# Shaping a minibinder for tRNA uridine(34) hydroxylase

The target is tRNA uridine(34) hydroxylase from Alicyclobacillaceae.

Target sequence: MPMSYEVMLFYKFTPIEDPDELARSQRAMCEELGLLGRILVAEEGLNGTLSGEASACQAYRDRMRQDPRFADMVFKVDPAEGHVFPRLSVKRKLEIVHFGAEGAPKPWEKTGRRLSPREWYEMLGRDDVVVIDGRNDYEYEIGHFEGAVRPDVSTFREFPSWVERHKDEWRGKKVLTYCTGGIRCEKLSGYLMEQGIDEVYQLDGGIITYGKDPEVRGRKFLGKCYVFDDRVAVRINQTEEDTVIAHCSICGAPCDRYINCGYLDCHRRFLCCEACEREMHGFCSRSCEAEAVKRDRVDARVKPLLATAFGGAG

Starting binder sequence: MTLEEIVDEFFDETGNYSFKMALDYLDYFYEQGVTTVEELISFDFSRIQNPELKRAQALAREKARR

Structure prediction before any mutation:
């Protein structure tokens, strides 16, 4: 029987009485089943992404469905060629996604109204609607919904202050928010409501669920969705050819490939096509290359590219 | 707590955990001779421009105070 693998993304906000015990049992179960990935457990719930053989993933889902706390848990499952994680990490945390806003409502107490993929599709583009991307800036860069507001945040915990600066711009609008699998928006949409926004909605199941919907088929999503496993970016809009909306920082060509600058003191993540990686020797600028060489601060990863550039001198 | 655990904690804290990003940052530290949390805490960040790397040191210092 051919080996087939899956990757699955899942979460649920629900009171967990003993998160340390749950973390231990989750680790034991994943070890028994040969699953790799990460799971965060907190008093507020469970957040997980796992890969493994399809039968092991199914067994995990079956066991989770036997727990009354997780019986209705939704698993977003994709086929995979093998494991997309190098190890298993199961940890007890204070939050299963770190938002940090003190006094923010628990998602089971207050969160934005969930919209199905079809409802979401029909709301996009309306004049009385604002769509907020609840992800980080670099995720937005390579793919987002048409007309979505670009977040000026590097981490999810920066959203409260960003909302404070911008909420008056959204007065009188229906505010729609989305993230990859939905978990970030459960907290963000609740926070938006606490900040006095009257009509707040969230995309049920996030971009991933939206792209899998057989009627919507990912329409109005531009580019690719960044994911936090080895696939890096996944196709969403099934009605168009594979599209690339981001651009190489060097040459401006279509590019959704991120690399880190080869100057160790810089190390910034930037969009760079393969041709420009070769041309720039893995650096984000000629200045970074010059400084890295001068200071002997060249990342080992890019030394072969530099060796090619200087080896011709011999 | 190991350097690997601190890097994982940093990315877990941001809500954007990626094993690829975590491995890239571990390789970054290993290349510079940083293999322990103590070495990370004492690492000279005065020339480092990447804010994510600076936050990793801040987290390590916070955890060390426990």
């Amino acid at each position: 029987m051919p080996m087939s693998y899956e990757v699955m993304l899942f979460y649920k906000f629900t009171p967990i009485e003993d998160p340390d015990e749950l973390a231990r049992s989750q680790r034991a179960m994943c070890e028994e089943l040969g699953l790799l990935g990460r799971i965060l457990v907190a008093e507020e719930g469970l957040n997980g992404t796992l890969s493994g053989e399809a039968s092991a993933c199914q067994a995990y889902r079956d066991r989770m469905r036997q727990d009354p706390r997780f019986a209705d848990m939704v698993f977003k499952v994709d086929p995979a060629e093998g494991h997309v994680f190098p190890r298993l990490s199961v940890k007890r945390k204070l939050e299963i996604v770190h938002f940090g806003a003190e006094g923010a409502p628990k998602p089971w107490e207050k969160t934005g109204r969930r919209l199905s993929p079809r409802e979401w599709y029909e709301m996009l583009g309306r004049d009385d609607v604002v769509v907020i991307d609840g992800r980080n800036d670099y995720e937005y860069e390579i793919g987002h919904f048409e007309g979505a507001v670009r977040p000026d945040v590097s981490t999810f915990r920066e959203f409260p202050s960003w909302v404070e600066r911008h909420k008056d711009e959204w007065r009188g609008k229906k505010v729609l928010t989305y993230c990859t699998g939905g978990i970030r928006c459960e907290k963000l949409s609740g926070y938006l409501m606490e900040q006095g926004i009257d009509e707040v909605y969230q995309l049920d199941g996030g971009i991933i669920t939206y792209g899998k919907d057989p009627e919507v088929r990912g329409r109005k999503f531009l580019g690719k969705c960044y994911v936090f496993d080895d696939r890096v970016a996944v196709r969403i809009n099934q009605t168009e050819e594979d599209t690339v909306i981001a651009h190489c920082s060097i040459c401006g060509a279509p590019c959704d490939r991120y690399i880190n600058c080869g100057y160790l003191d810089c190390h910034r993540r930037f969009l760079c096509c393969e041709a420009c990686e070769r041309e720039m020797h893995g650096f984000c600028s000629r200045s970074c290359e010059a400084e890295a060489v001068k200071r002997d601060r060249v990342d080992a990863r890019v030394k072969p590219l530099l060796a090619t550039a200087f080896g011709g001198a011999g | 707590m190991t350097l690997e655990e601190i890097v994982d904690e940093f990315f877990d804290e941001t809500g954007n955990y990626s094993f690829k990003m975590a491995l890239d940052y571990l390789d970054y530290f290993y290349e510079q001779g940083v293999t322990t949390v103590e070495e990370l805490i004492s690492f000279d960040f005065s020339r480092i421009q990447n804010p994510e790397l600076k936050r990793a040191q801040a987290l390590a210092r916070e955890k060390a105070r426990r």

Every structure here is a computed model, and every binding outcome is a prediction rather than a measurement.

## The binder's first two helices

Binder D8 forms a salt bridge with target R87, while binder Y28 rests against target L264 and H267. Is a variant with D8→E and Y28→W predicted to bind better than the starting design?

Yes, it is, and it becomes the parent sequence for what follows. E8 keeps the bridge and also reaches target K91 and S89. W28 still meets target H267 and, like the tyrosine, hydrogen-bonds to the L264 backbone. Glutamate's extra reach may help, though either mutation could be responsible.

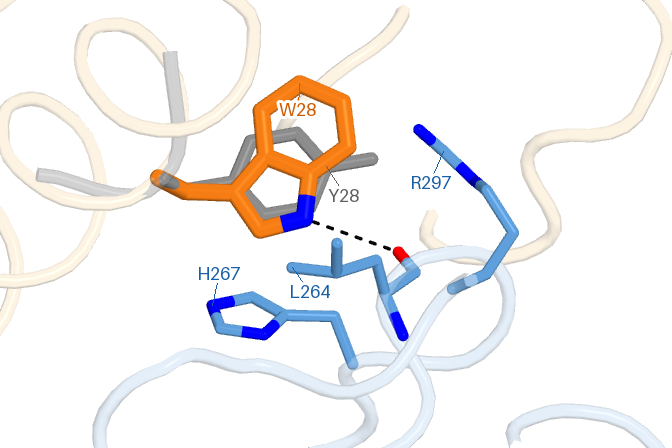
Y28→W, with the old side chain gray, the new one orange, and target L264, H267 and R297 blue. Here and below, any dashes link polar atoms that lie close in one sampled model; the discussion ignores those that don't recur across predictions.

How would predicted binding shift with E8→I, replacing that well-connected glutamate, and D24→G, replacing a second-helix residue that hydrogen-bonds to target H267?

It is expected to weaken sharply. I8 only grazes target R87, and G24 makes no lasting contact. Lost polar interactions are a plausible cause, and glycine may also loosen the helix.

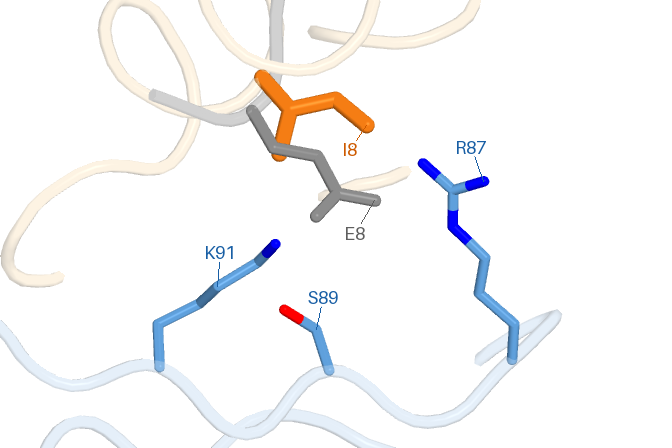
E8→I beside target R87, S89 and K91.

## Around target H267

Binder N50, in a loop, lies against target H267 and hydrogen-bonds to its backbone. Could N50→I strengthen predicted binding when paired with E8→M opposite target R87 and K91?

No, the pair is predicted to reduce binding. I50 still touches target H267 but loses the hydrogen bond, and M8 merely brushes target R38. Hydrophobic side chains seem to be poor substitutes for at least one of these polar residues.

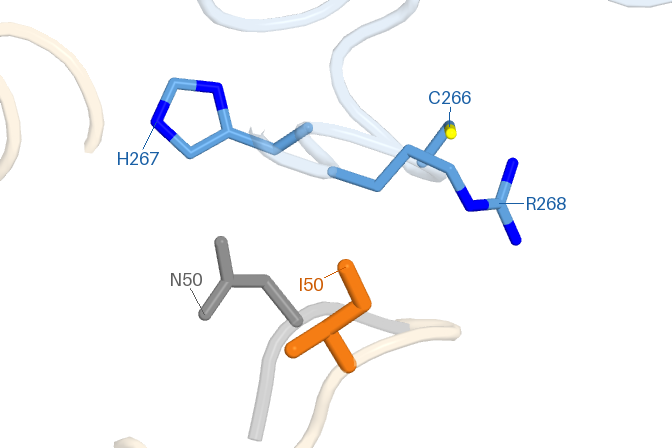
N50→I near target C266, H267 and R268.

Binder E31 touches target L264 and A300, and binder L53 leans on target H267. If a variant with E31→D and L53→P were built, would it be expected to outbind the parent sequence?

Probably not; it is predicted to fall short. D31 keeps target A300 but loses L264 and sits near the like-charged D299. P53 has no stable contact, and proline may disturb its helix.

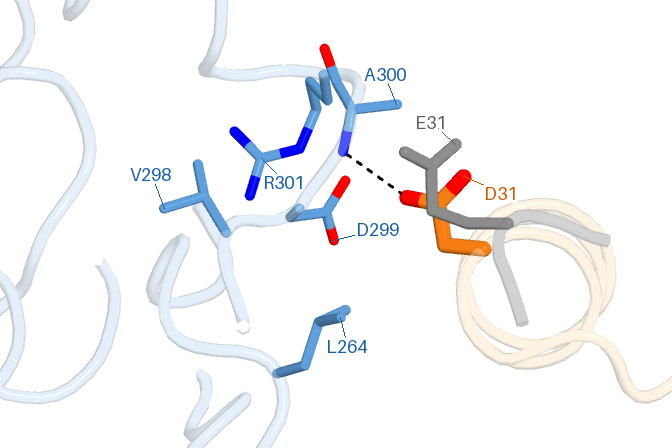
E31→D among target L264, D299 and A300.

Binder M21, in the second helix, nestles against target Y138 and R269, while binder loop residue I48 meets target D265. What would M21→F with I48→V do to binding?

It is predicted to weaken. F21 keeps its neighbors and adds target Y226, but the shorter V48 scarcely reaches target D265. The loop may lose useful packing, or the rigid ring may fit less well than methionine.

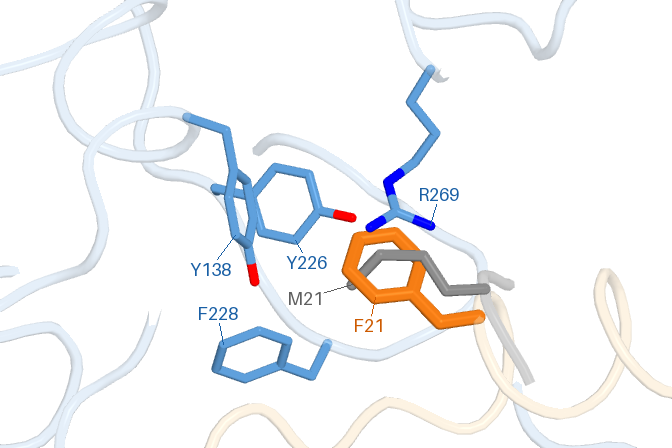
M21→F beside target Y138, Y226 and R269.

Binder S18 hydrogen-bonds to target Y226 and touches F228, while binder Q49 lies along target D265 and C266. Could the loop mutations S18→V and Q49→H boost the computed affinity?

No, predicted binding drops steeply. H49 preserves the glutamine's contacts, including a backbone hydrogen bond to target D265. V18 stays against target F228 but has no hydroxyl to offer Y226. That casts suspicion on valine without clearing histidine.

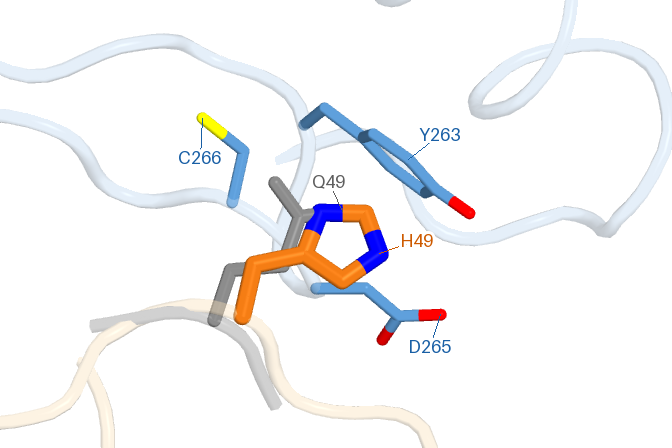
Q49→H near target Y263, D265 and C266.

## The target's basic patch and its surroundings

Binder E8 still engages target R87, S89 and K91, and binder K20 touches target V232 from the second helix. Would E8→D with K20→M beat the parent sequence?

Probably not; they are predicted to be about even, so the parent sequence stays. D8 bridges to target K93 instead, and M20 settles against target P86 and D229. Gains and losses may cancel.

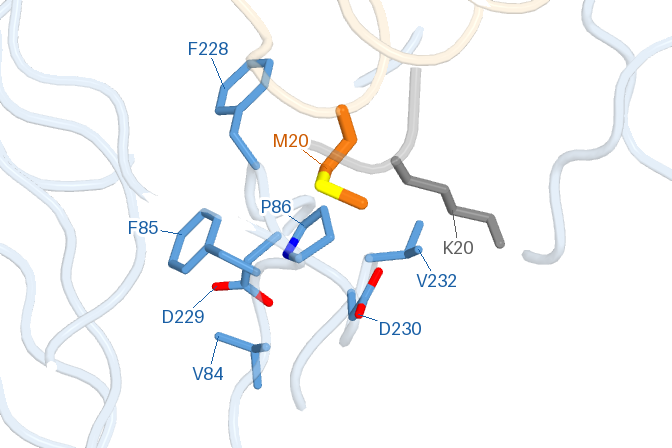
K20→M among target P86, D229 and V232.

Binder loop residue R47 sits near another positive charge, target R295. How would binding respond to R47→D, combined with E8→D at the basic patch?

It is expected to weaken greatly. D8 bridges only to target R87. D47 gains a salt bridge with target R295 but lies near the negative D265, so reversing the charge may just exchange one repulsion for another. The shorter acid at position 8 could also contribute.

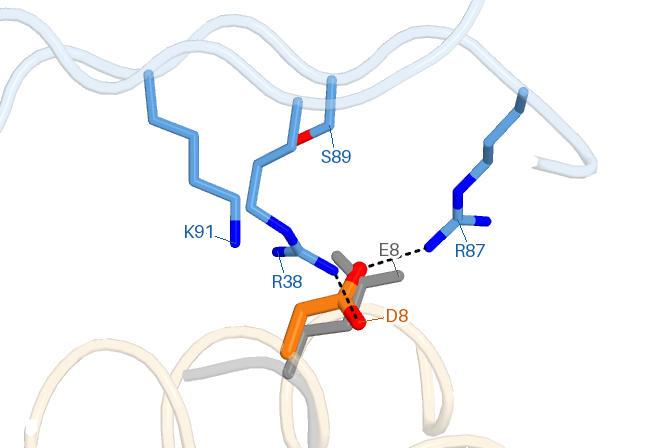
E8→D facing target R38, R87, S89 and K91.

Binder loop residue Y17 rests on target R38, near the basic residues that pair with binder E8. Could E8→K with Y17→F tighten predicted binding?

No, the pair is expected to reduce binding severely. F17 keeps the contact with target R38, whereas K8 puts a positive charge beside target R87. Turning attraction into repulsion is the likelier explanation.

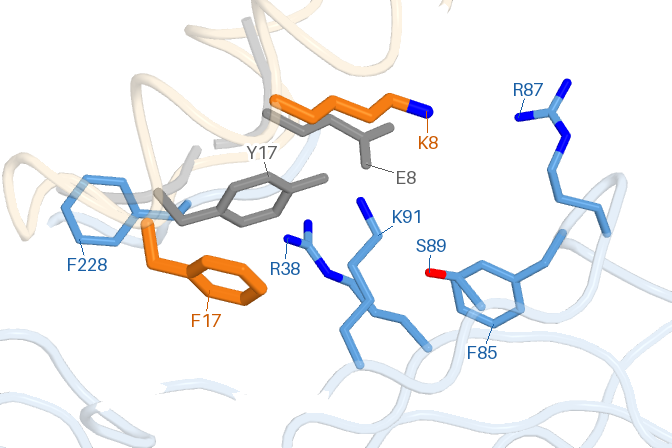
Y17→F and E8→K near target R38, R87 and K91.

## The loop after the binder's first helix

Binder G15 only skims target N136 and R184. Would a variant combining G15→N with Y17→F, again opposite target R38, be expected to outbind the parent sequence?

Yes, it is predicted to, and both mutations are carried forward. N15 fits against target V97, H98 and F156 and hydrogen-bonds to the H98 backbone, while F17 stays on target R38. Asparagine plausibly fills space that glycine leaves empty. The result also suggests that lysine causes the previous variant's decline.

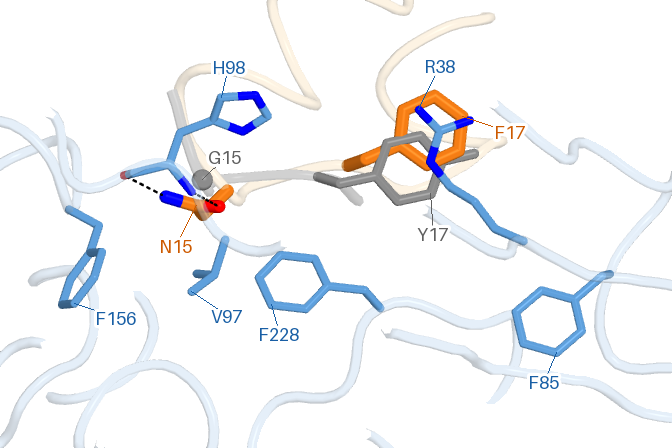
G15→N and Y17→F with target R38, V97, H98 and F156.

Binder D12 bridges to target R38, K91 and K93, and binder N15 holds target H98. Binder W28 touches target L264 and H267, and binder E31 meets target L264, D299 and A300. How would binding change with D12→W, N15→R, W28→L and E31→A together?

It is predicted to weaken drastically. The modeled binder finds no reliable placement, so there are no new contacts to interpret. Losing an acid and adding an arginine near a basic surface may hurt, but no single mutation can be blamed.

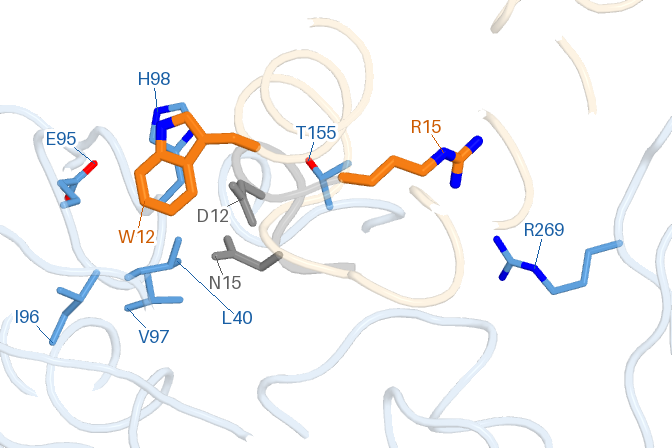
D12→W and N15→R with target L40, V97 and H98.

Binder N16 hydrogen-bonds to target N136 and Y138, and binder N50 to the backbone of target H267. The binder's helical L23 and A56 have no lasting target contact. Could N16→S, L23→R, N50→D and A56→I boost predicted binding?

Yes, computed binding improves, and this variant becomes the parent sequence. D50 rests against target H267, hydrogen-bonds to it and pairs backbones with target C266. S16 makes only glancing contacts, while R23 and I56 make no steady ones. A better-seated loop at position 50 could explain the gain, as could effects within the binder's own fold.

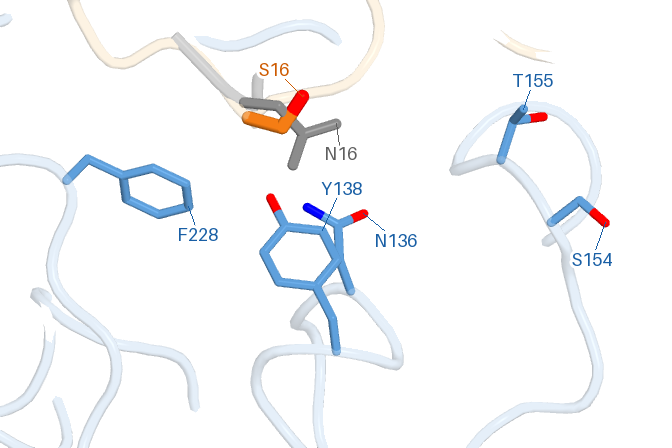
N16→S near target N136, Y138 and F228.

Binder E8 now bridges to target R38 and R87, while binder N15 contacts target H98, N136 and R184. If built, would a variant with E8→V and N15→D be expected to bind better?

Probably not; it is predicted to trail the parent sequence. D15 gains a salt bridge with target R184 but gives up the hydrogen bonds to H98 and N136, and V8 hardly reaches target K91. The new bridge apparently cannot repay those losses.

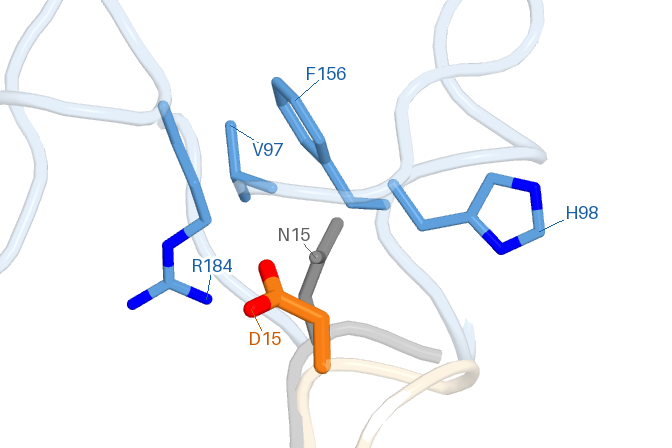
N15→D among target V97, H98, F156 and R184.

## The ends of the binder's second helix

Binder F19 lies across target G37, R38, F85, P86, R87 and S89, while binder E31 touches target D299 and A300. How would binding shift with F19→L and E31→D?

It is expected to weaken a great deal. L19 keeps target F85 and P86 but shifts toward F228, D229 and D230. D31 holds target A300 and stays near the negative D299. Losing the ring's broad contact is a plausible cause, although E31→D also appears in an earlier unfavorable variant.

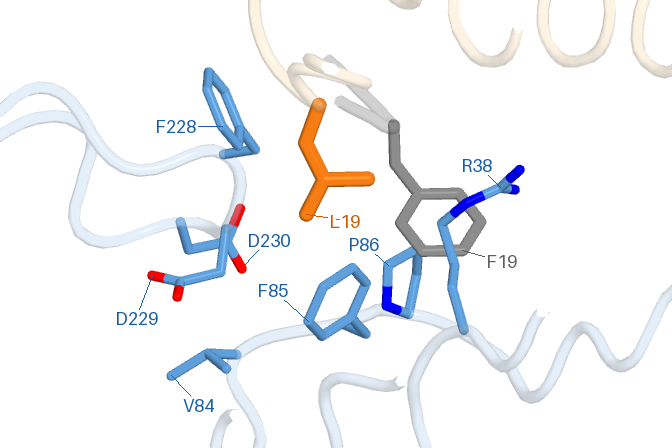
F19→L with target R38, F85, P86, F228 and D229.

## What this target wants from a binder

The best design carries D8→E, G15→N, N16→S, Y17→F, L23→R, Y28→W, N50→D and A56→I, and it is predicted to bind far better than the starting design.

Final binder sequence: MTLEEIVEEFFDETNSFSFKMARDYLDWFYEQGVTTVEELISFDFSRIQDPELKRIQALAREKARR

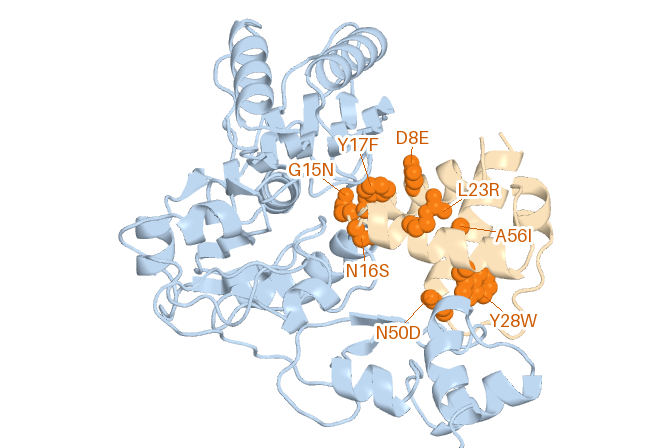
The final complex, with the target pale blue, the binder pale orange, and side chains that differ from the start shown as orange spheres.

The predictions favor an acidic first helix, with binder E4, E8, E9 and D12 facing target R38, R87 and K93. Just beyond it, they favor a neutral hydrogen-bonding asparagine at binder position 15 against target H98, a small serine at 18, and aromatic rings at 17 and 19 around target R38.

Across the interface, the favored design surrounds target H267 with the bulky binder residues Y25, W28 and L53 and a polar D50. Binder Q49 and D50 pair backbones with target D265 and C266, supported by binder I48.

The predictions discourage hydrophobic or positive residues at binder position 8. They also disfavor variants that put glycine or proline into helices, make position 47 acidic, or shrink the side chains at 19, 31 and 48. Because every variant combines mutations, these preferences for individual positions remain inferences.